The target is a hydrogenase maturation protease from Betaproteobacteria.

Target sequence: MSAPFVILACGNPSRGDDALGPQLLARLDAWLRAEGLAESFALIEDFQFQIEHALDLEARRAALFIDAGTGTPAPFTLQPVLPDDTPGHSTHAIPPAAVLAVYRRVVGGEPPPAHVLCVRGERFELGTGLSPAAAAHLEAAWPSLRAFCHALLQSTADGGKA

Starting binder: MKKKGFKRRRRKRYKEFLKMKKKIFRRLKVYLELSSLIIDDDDLSEDEKAWLEKIANYVKEQILIDVKKLIDFLQ

Here is the predicted structure of the unmutated complex.
Amino acid sequence: MSAPFVILACGNPSRGDDALGPQLLARLDAWLRAEGLAESFALIEDFQFQIEHALDLEARRAALFIDAGTGTPAPFTLQPVLPDDTPGHSTHAIPPAAVLAVYRRVVGGEPPPAHVLCVRGERFELGTGLSPAAAAHLEAAWPSLRAFCHALLQSTADGGKA
Amino acid sequence: MKKKGFKRRRRKRYKEFLKMKKKIFRRLKVYLELSSLIIDDDDLSEDEKAWLEKIANYVKEQILIDVKKLIDFLQ
Repeated sequence: MSAPFVILACGNPSRGDDALGPQLLARLDAWLRAEGLAESFALIEDFQFQIEHALDLEARRAALFIDAGTGTPAPFTLQPVLPDDTPGHSTHAIPPAAVLAVYRRVVGGEPPPAHVLCVRGERFELGTGLSPAAAAHLEAAWPSLRAFCHALLQSTADGGKA
Repeated sequence: MKKKGFKRRRRKRYKEFLKMKKKIFRRLKVYLELSSLIIDDDDLSEDEKAWLEKIANYVKEQILIDVKKLIDFLQ
């Protein structure tokens, strides 16, 4: 049985605040194992979201994309995302909405409900660690990420009642 | 002592091969599905077709790079 939920984080750990996604995912991995929840979540990390990540959404009940950026309000946002195949999308920086659109084309049908957790980053210079602001934003996002995972698990439990 | 080290290095090399192989097959699956849609282009707008072709070409180029890396790895 594959995990019912998938969480994909992107970022280059060598580029300052771009380490936010990888660091959050590493913390989540440790927490899920400690809580005995690891089998419910497939965790995927990459330097950036890729077109073939659409395949990782197949047979999932829900998906979460974790990213970092300067365009999101501090400390972070957590928002649903829908497929968007608007022709202007760049193939070099594939957003989650485009991955969902590829799902529709390659896998077929509607992708699972998906959200993006975007943590506000300030600096992305090669060879720097997390900025102090980014570290604070990561700490602010951490309880929300755990609550999100709990909410996913609870929706499954409610559906399993009979 | 050498037997343990040799076996561990062989196992690590095999895991790397499987990782390369998996990436190629996943990208090939995506490329072939996109190619099928482009060939059967009923109901696609010109903009949609152009987008699909751009994505398919990008994935194709990544496959070519991946295959080259795998061939080099096997030598």

Every structure and outcome described here is a prediction from a structural model, plausible but not verified by experiment.

The first mutant, R26Y, ranks far worse than the starting binder. In the binder's first helix, Arg26 forms a salt bridge with target Asp56, hydrogen-bonds to the backbone of target Glu52 and rests against target Leu55. Tyrosine lacks the charge and reach that probably make this combination possible, and the model can no longer place the binder reliably.

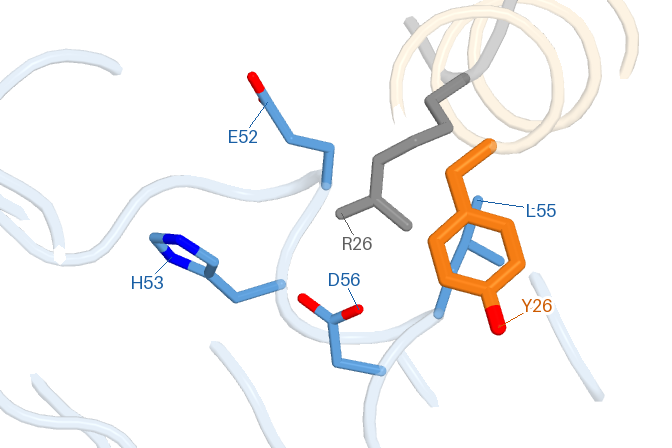
R26Y beside target Glu52, Leu55 and Asp56, with the old side chain in gray, the new one in orange and target residues in blue. Here and below, any dashes link polar atoms that lie close in one sampled model; the text goes by what most predictions agree on, which may be fewer bonds.

One position along, R27F also ranks far worse. Binder Arg27 lies against target Glu52 and pairs with its carboxylate. A phenyl ring offers that acid no partner, which may be why no dependable complex emerges.

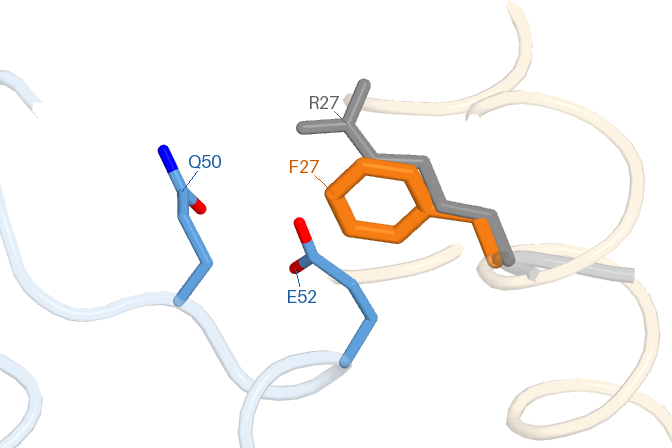
R27F with target Gln50 and Glu52.

Combining R26Y/R27K/L34W gives a mutant that ranks far worse. The edits touch both arginines and binder Leu34, which sits against target Val106. The binder's position is again uncertain, and because R26Y does this alone, little can be learned about the other edits.

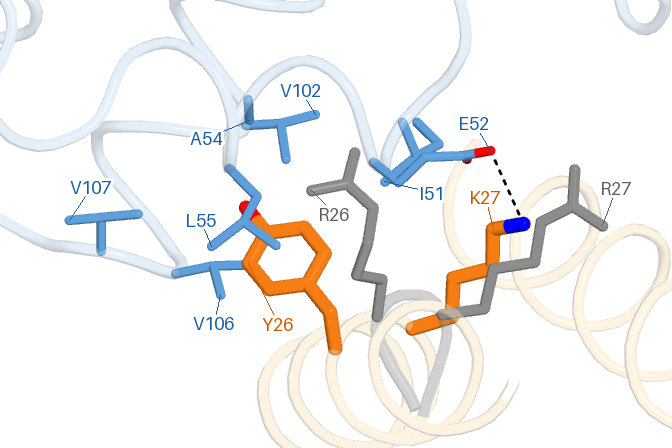
R26Y and R27K, with target residues including Ile51, Glu52 and Leu55.

On its own, R27K ranks better and becomes the parent sequence. Lysine keeps both the packing and the salt bridge with target Glu52, so the positive charge seems to matter more than arginine's particular shape. In the second helix, binder Tyr58 gains contact with target Ile94, while binder Asp47 leaves target Pro87. The local contacts do not explain the advantage.

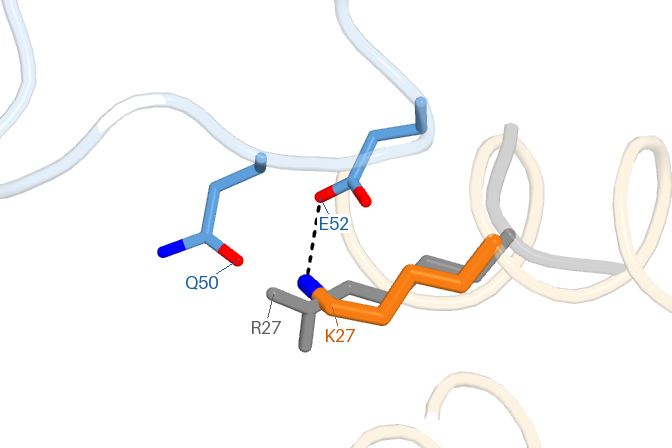
R27K with target Gln50 and Glu52.

The mutant E33G/L52I ranks worse than the parent sequence. Glycine gives up the contact that binder Glu33 makes with target Val106, and binder Val30 loses that valine too. In the second helix, the new Ile52 still meets target Arg105, as leucine does. Glycine and branched isoleucine both suit a helix less well than the residues they replace, so either could contribute.

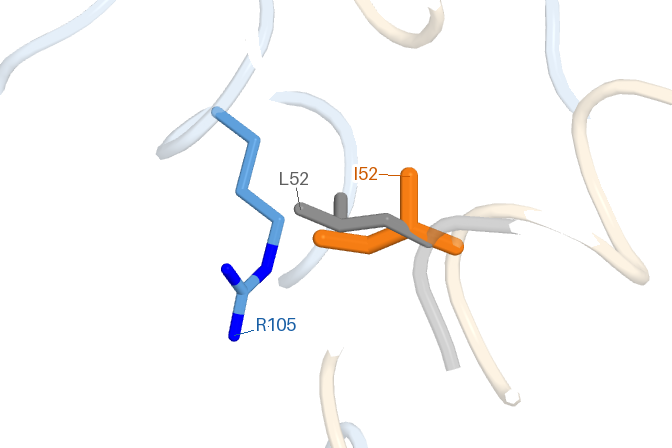
L52I with target Arg105.

With I39E/W51F, the design ranks worse. Binder position 39 makes no lasting contact with the target before or after. Binder Trp51, in the second helix, spans target Asp85, Ala101 and Val102, and the smaller phenylalanine falls short of Val102. That loss may matter, but so might placing a charge at position 39.

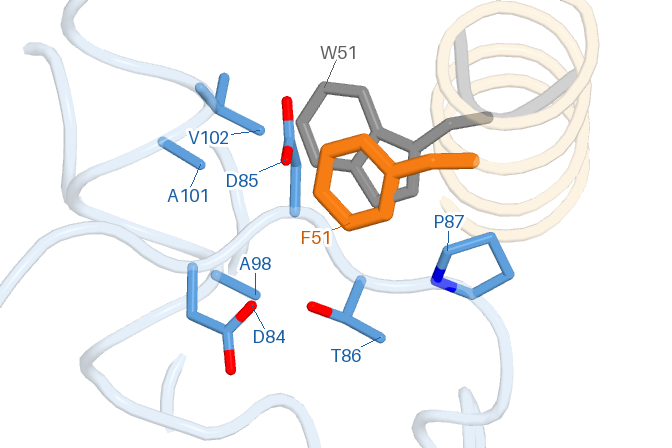
W51F with target residues including Asp85, Ala101 and Val102.

E33K/I55M ranks better, and both edits pass into the parent sequence. Binder Lys33 lies against target Val106, as the glutamate did. Binder Met55 keeps isoleucine's contact with target Ile51 and extends to target Val102, although binder Val59 slips off Ile51. A long, flexible side chain plausibly suits this hydrophobic patch, but the gain cannot be assigned to either edit alone.

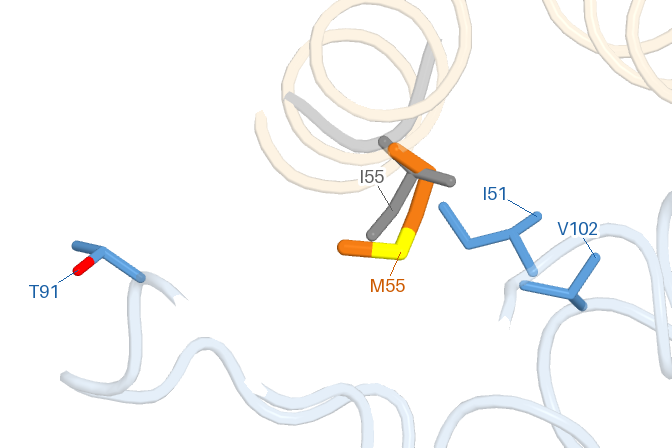
I55M with target Ile51, Thr91 and Val102.

The pair L34V/Y58W ranks far worse. Shortening binder Leu34 to valine leaves it only grazing target Val106. Binder Trp58 stays on target Ile51 but trades Ile94 for the loop residues Thr91 and His92, with a hydrogen bond to the Thr91 backbone. Binder Val30 and Val59 gain target Ile51, while binder Leu52 loses target Arg105. The new contacts apparently do not make up for the disturbed packing.

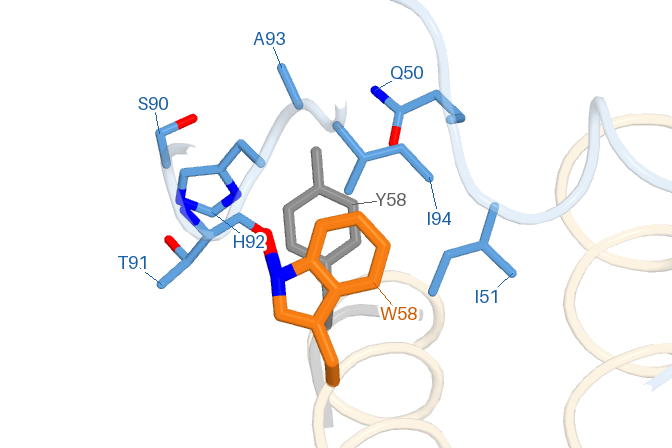
Y58W with target residues including Ile51, Thr91, His92 and Ile94.

Next comes K27I/K33V, which ranks worse. Binder Ile27 still touches target Glu52 but cannot form the salt bridge, and binder Val33 retains the contact with target Val106. The missing charge pair is a likely cause, consistent with R27F, though two branched side chains could also weaken the helix.

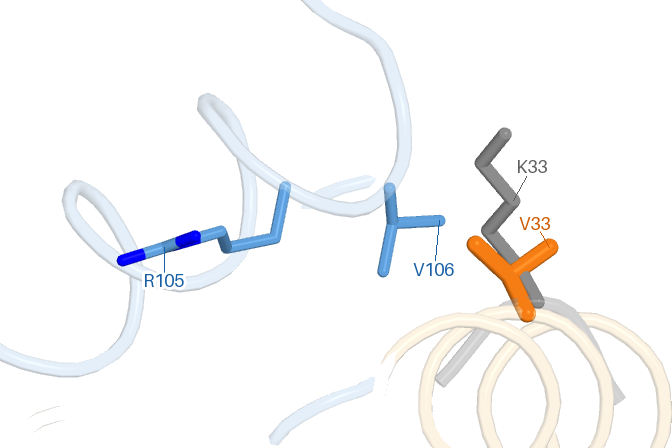
K33V with target Arg105 and Val106.

R10K/W51F ranks about the same as the parent sequence, which is kept. Binder position 10 has no stable contact with the target in either form. Phe51 gives up the tryptophan's hydrogen bond to the target Asp85 backbone and its contact with target Arg105. It still covers target Asp85, Ala101 and Val102 and adds Ala98, so a smaller aromatic ring seems adequate here.

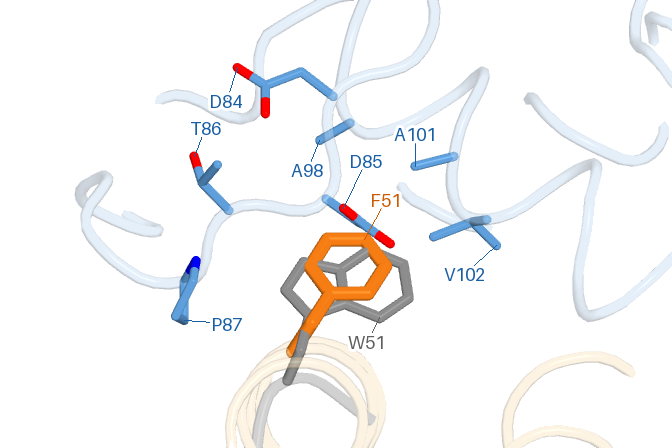
W51F with target residues including Asp85, Ala98, Ala101 and Val102.

The edits K33A/K54H leave the design ranking worse. Binder Ala33 still reaches target Val106. In the second helix, Lys54 hydrogen-bonds to the backbone of Gly88 in a target loop, whereas the shorter histidine finds no lasting partner. Binder Met55 also loses target Val102, and either loss could contribute.

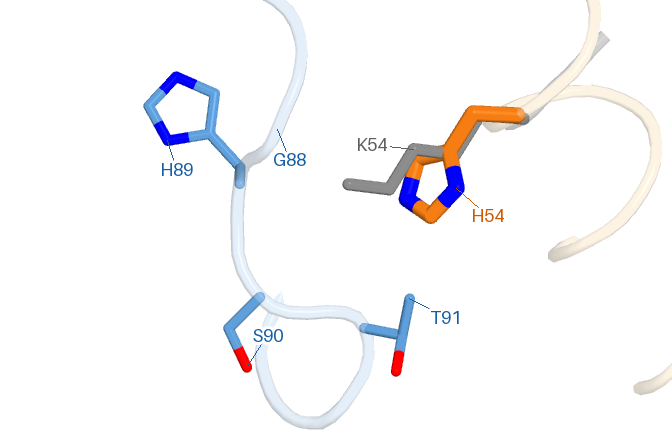
K54H beside the target loop from Gly88 to Thr91.

R26Y/L37S/K54A ranks far worse. This time the model does place binder Tyr26, against target Leu55 and Asp56, but without arginine's salt bridge or hydrogen bond. Binder Ser37 only brushes target Arg105, where leucine packs, and Ala54 loses the bond to target Gly88. Binder Trp51 also comes away from target Asp85, Ala101 and Val102. R26Y could account for the drop, though both helices lose contacts.

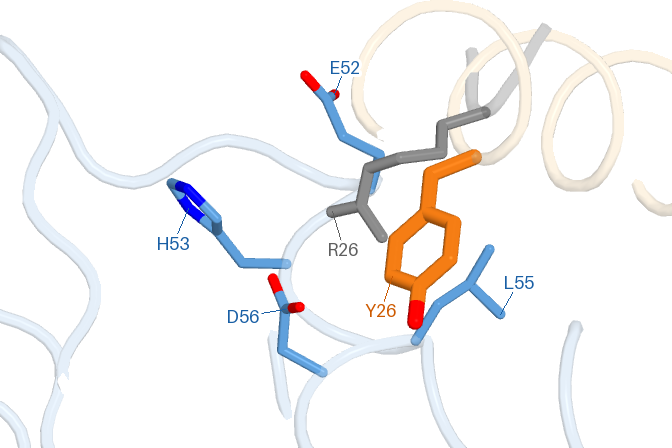
R26Y with target Glu52, His53, Leu55 and Asp56.

The mutant carrying R26N/K33Y/W51K ranks far worse, and no reliable arrangement of the complex is found. Asparagine is short and neutral, a poor substitute for binder Arg26 at target Asp56. Tyrosine adds bulk beside target Val106, and lysine replaces the binder ring that covers target Ala101 and Val102 with a charge near target Arg105. Their effects cannot be separated.

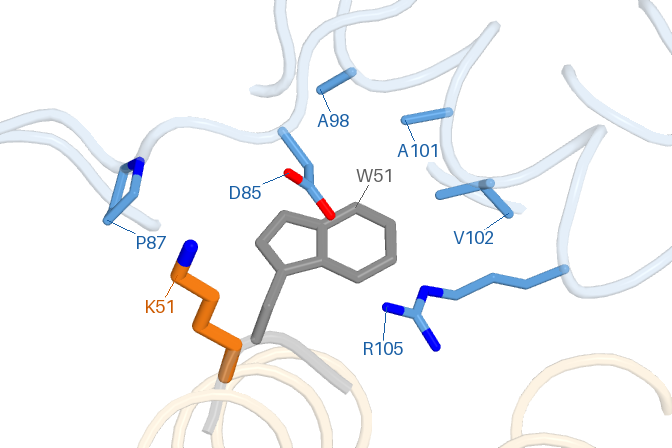
W51K with target residues including Asp85, Ala101, Val102 and Arg105.

For R26I/L52F, the ranking is far worse. Isoleucine can make neither of binder Arg26's polar interactions, and phenylalanine enlarges the binder side chain facing target Arg105. The model cannot settle on a placement. Since every mutant lacking Arg26 fares badly, that edit is the likelier cause.

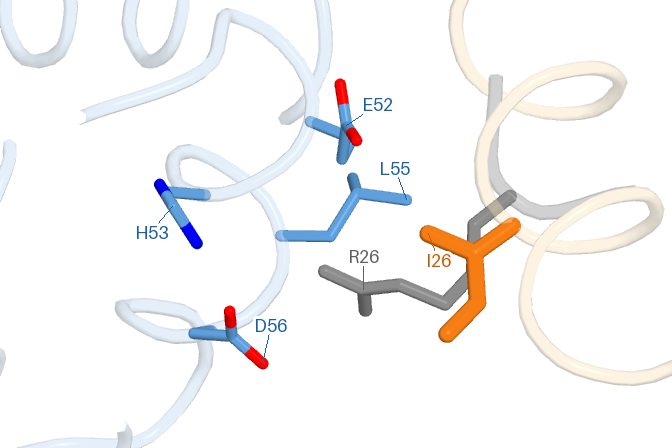
R26I with target Glu52, His53, Leu55 and Asp56.

The single edit K27H ranks far worse. Binder His27 still lies against target Glu52 and hydrogen-bonds to it, but histidine is mostly uncharged and the salt bridge disappears. Farther away, binder Met55 loses target Val102 and binder Tyr58 loses target Ile94. A hydrogen bond therefore seems no replacement for a positive charge on a long side chain.

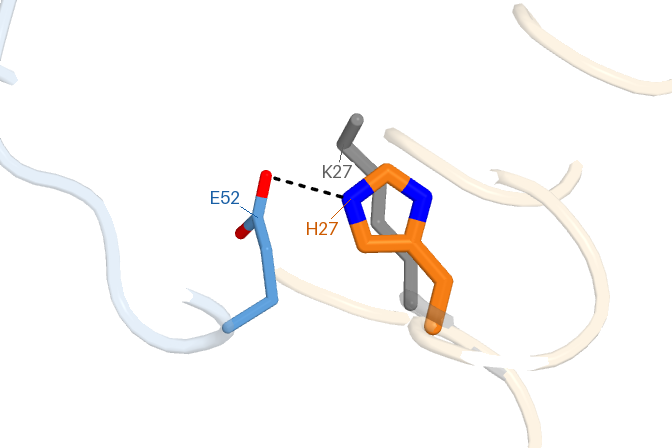
K27H with target Glu52.

M1L/V59A ranks better and is adopted as the parent sequence. The binder's first residue has no lasting target contact either way. In the second helix, Val59 only skims target Ile51, yet the smaller alanine packs against it. Binder Val30 also gains target Ile51, Arg26 adds packing on target Glu52, and Lys23 forms a salt bridge with target Asp46. Alanine may let the helices settle closer to the target, although it is not tested alone.

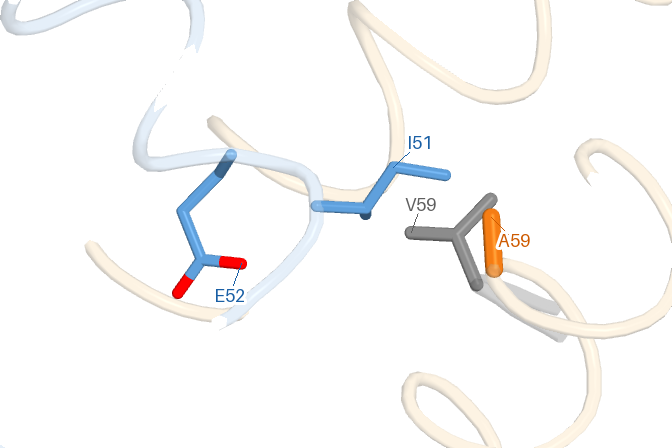
V59A with target Ile51 and Glu52.

The ranking is essentially unchanged by W51F/K54S, so the parent sequence stays. Binder Phe51 holds target Asp85 and Ala101 but loses Val102. Binder Lys54 by now only brushes the target loop from Pro87 to His89, so serine has little to give up. This second neutral result with W51F suggests that I39E contributed to the earlier decline, though the backgrounds differ.

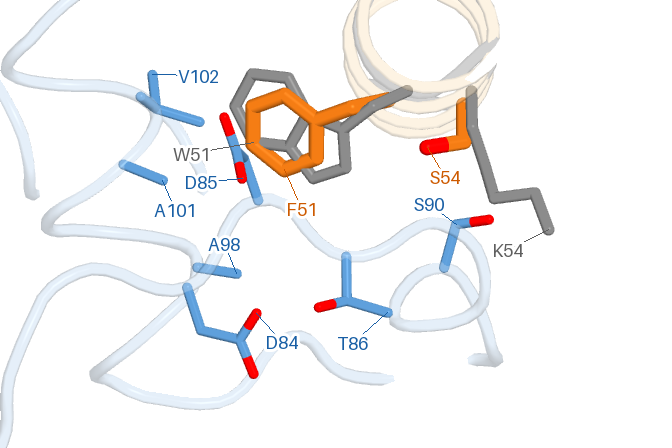
W51F and K54S, with target residues including Asp85, Ser90, Ala101 and Val102.

K7M/Y14L/K23A ranks better, and all three edits are kept. Binder positions 7 and 14 make no sustained target contact before or after. Binder Ala23 gives up the salt bridge to target Asp46 and only grazes target Glu52, so that bridge appears dispensable. The contacts do not explain the gain; the edits may instead favor the first helix or ease repulsion among its many positive charges.

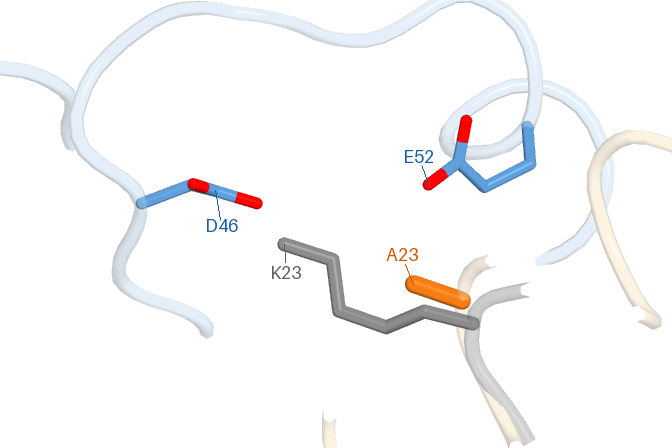
K23A with target Asp46 and Glu52.

This mutant is the best overall. It carries M1L/K7M/Y14L/K23A/R27K/E33K/I55M/V59A, ranks far better than the starting binder and has a confidently predicted interface.

Final binder: LKKKGFMRRRRKRLKEFLKMKKAIFRKLKVYLKLSSLIIDDDDLSEDEKAWLEKMANYAKEQILIDVKKLIDFLQ

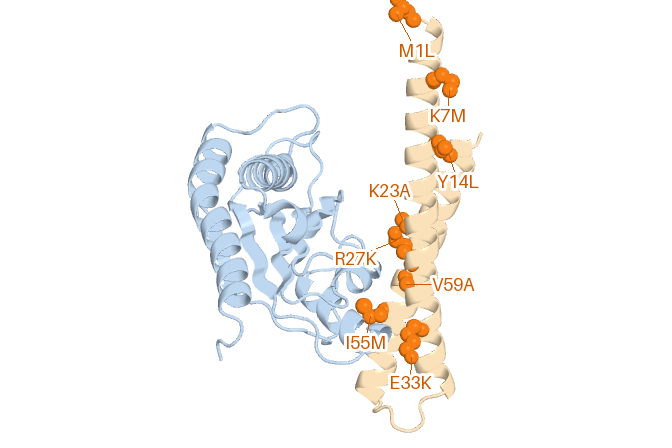
The final complex, with the target in pale blue, the binder in pale orange and side chains that differ from the start as orange spheres.

Against this target, the predictions most clearly favor positive side chains facing Glu52 and Asp56: arginine at binder position 26 and lysine, ahead of arginine, at 27. Every uncharged replacement at either position comes with a worse ranking.

Beside these charges, the predictions favor close hydrophobic packing on target Ile51, Leu55, Val102 and Val106. Binder Val30, Leu34, Met55, Tyr58 and a small Ala59 supply it, with the stem of Lys33 on Val106 and with Tyr58 also hydrogen-bonding to the target His92 backbone. Position 51 appears to suit an aromatic ring, tryptophan or phenylalanine, over target Asp85 and Ala101. Target Arg105 is flanked by binder Leu37 and Leu52 and paired with binder Glu48.

Beyond keeping the charges at 26 and 27, the predictions argue against shortening the side chains at 33, 34 and 37, enlarging those at 52 and 58, or putting a charge at 51, though these cautions all rest on combined edits.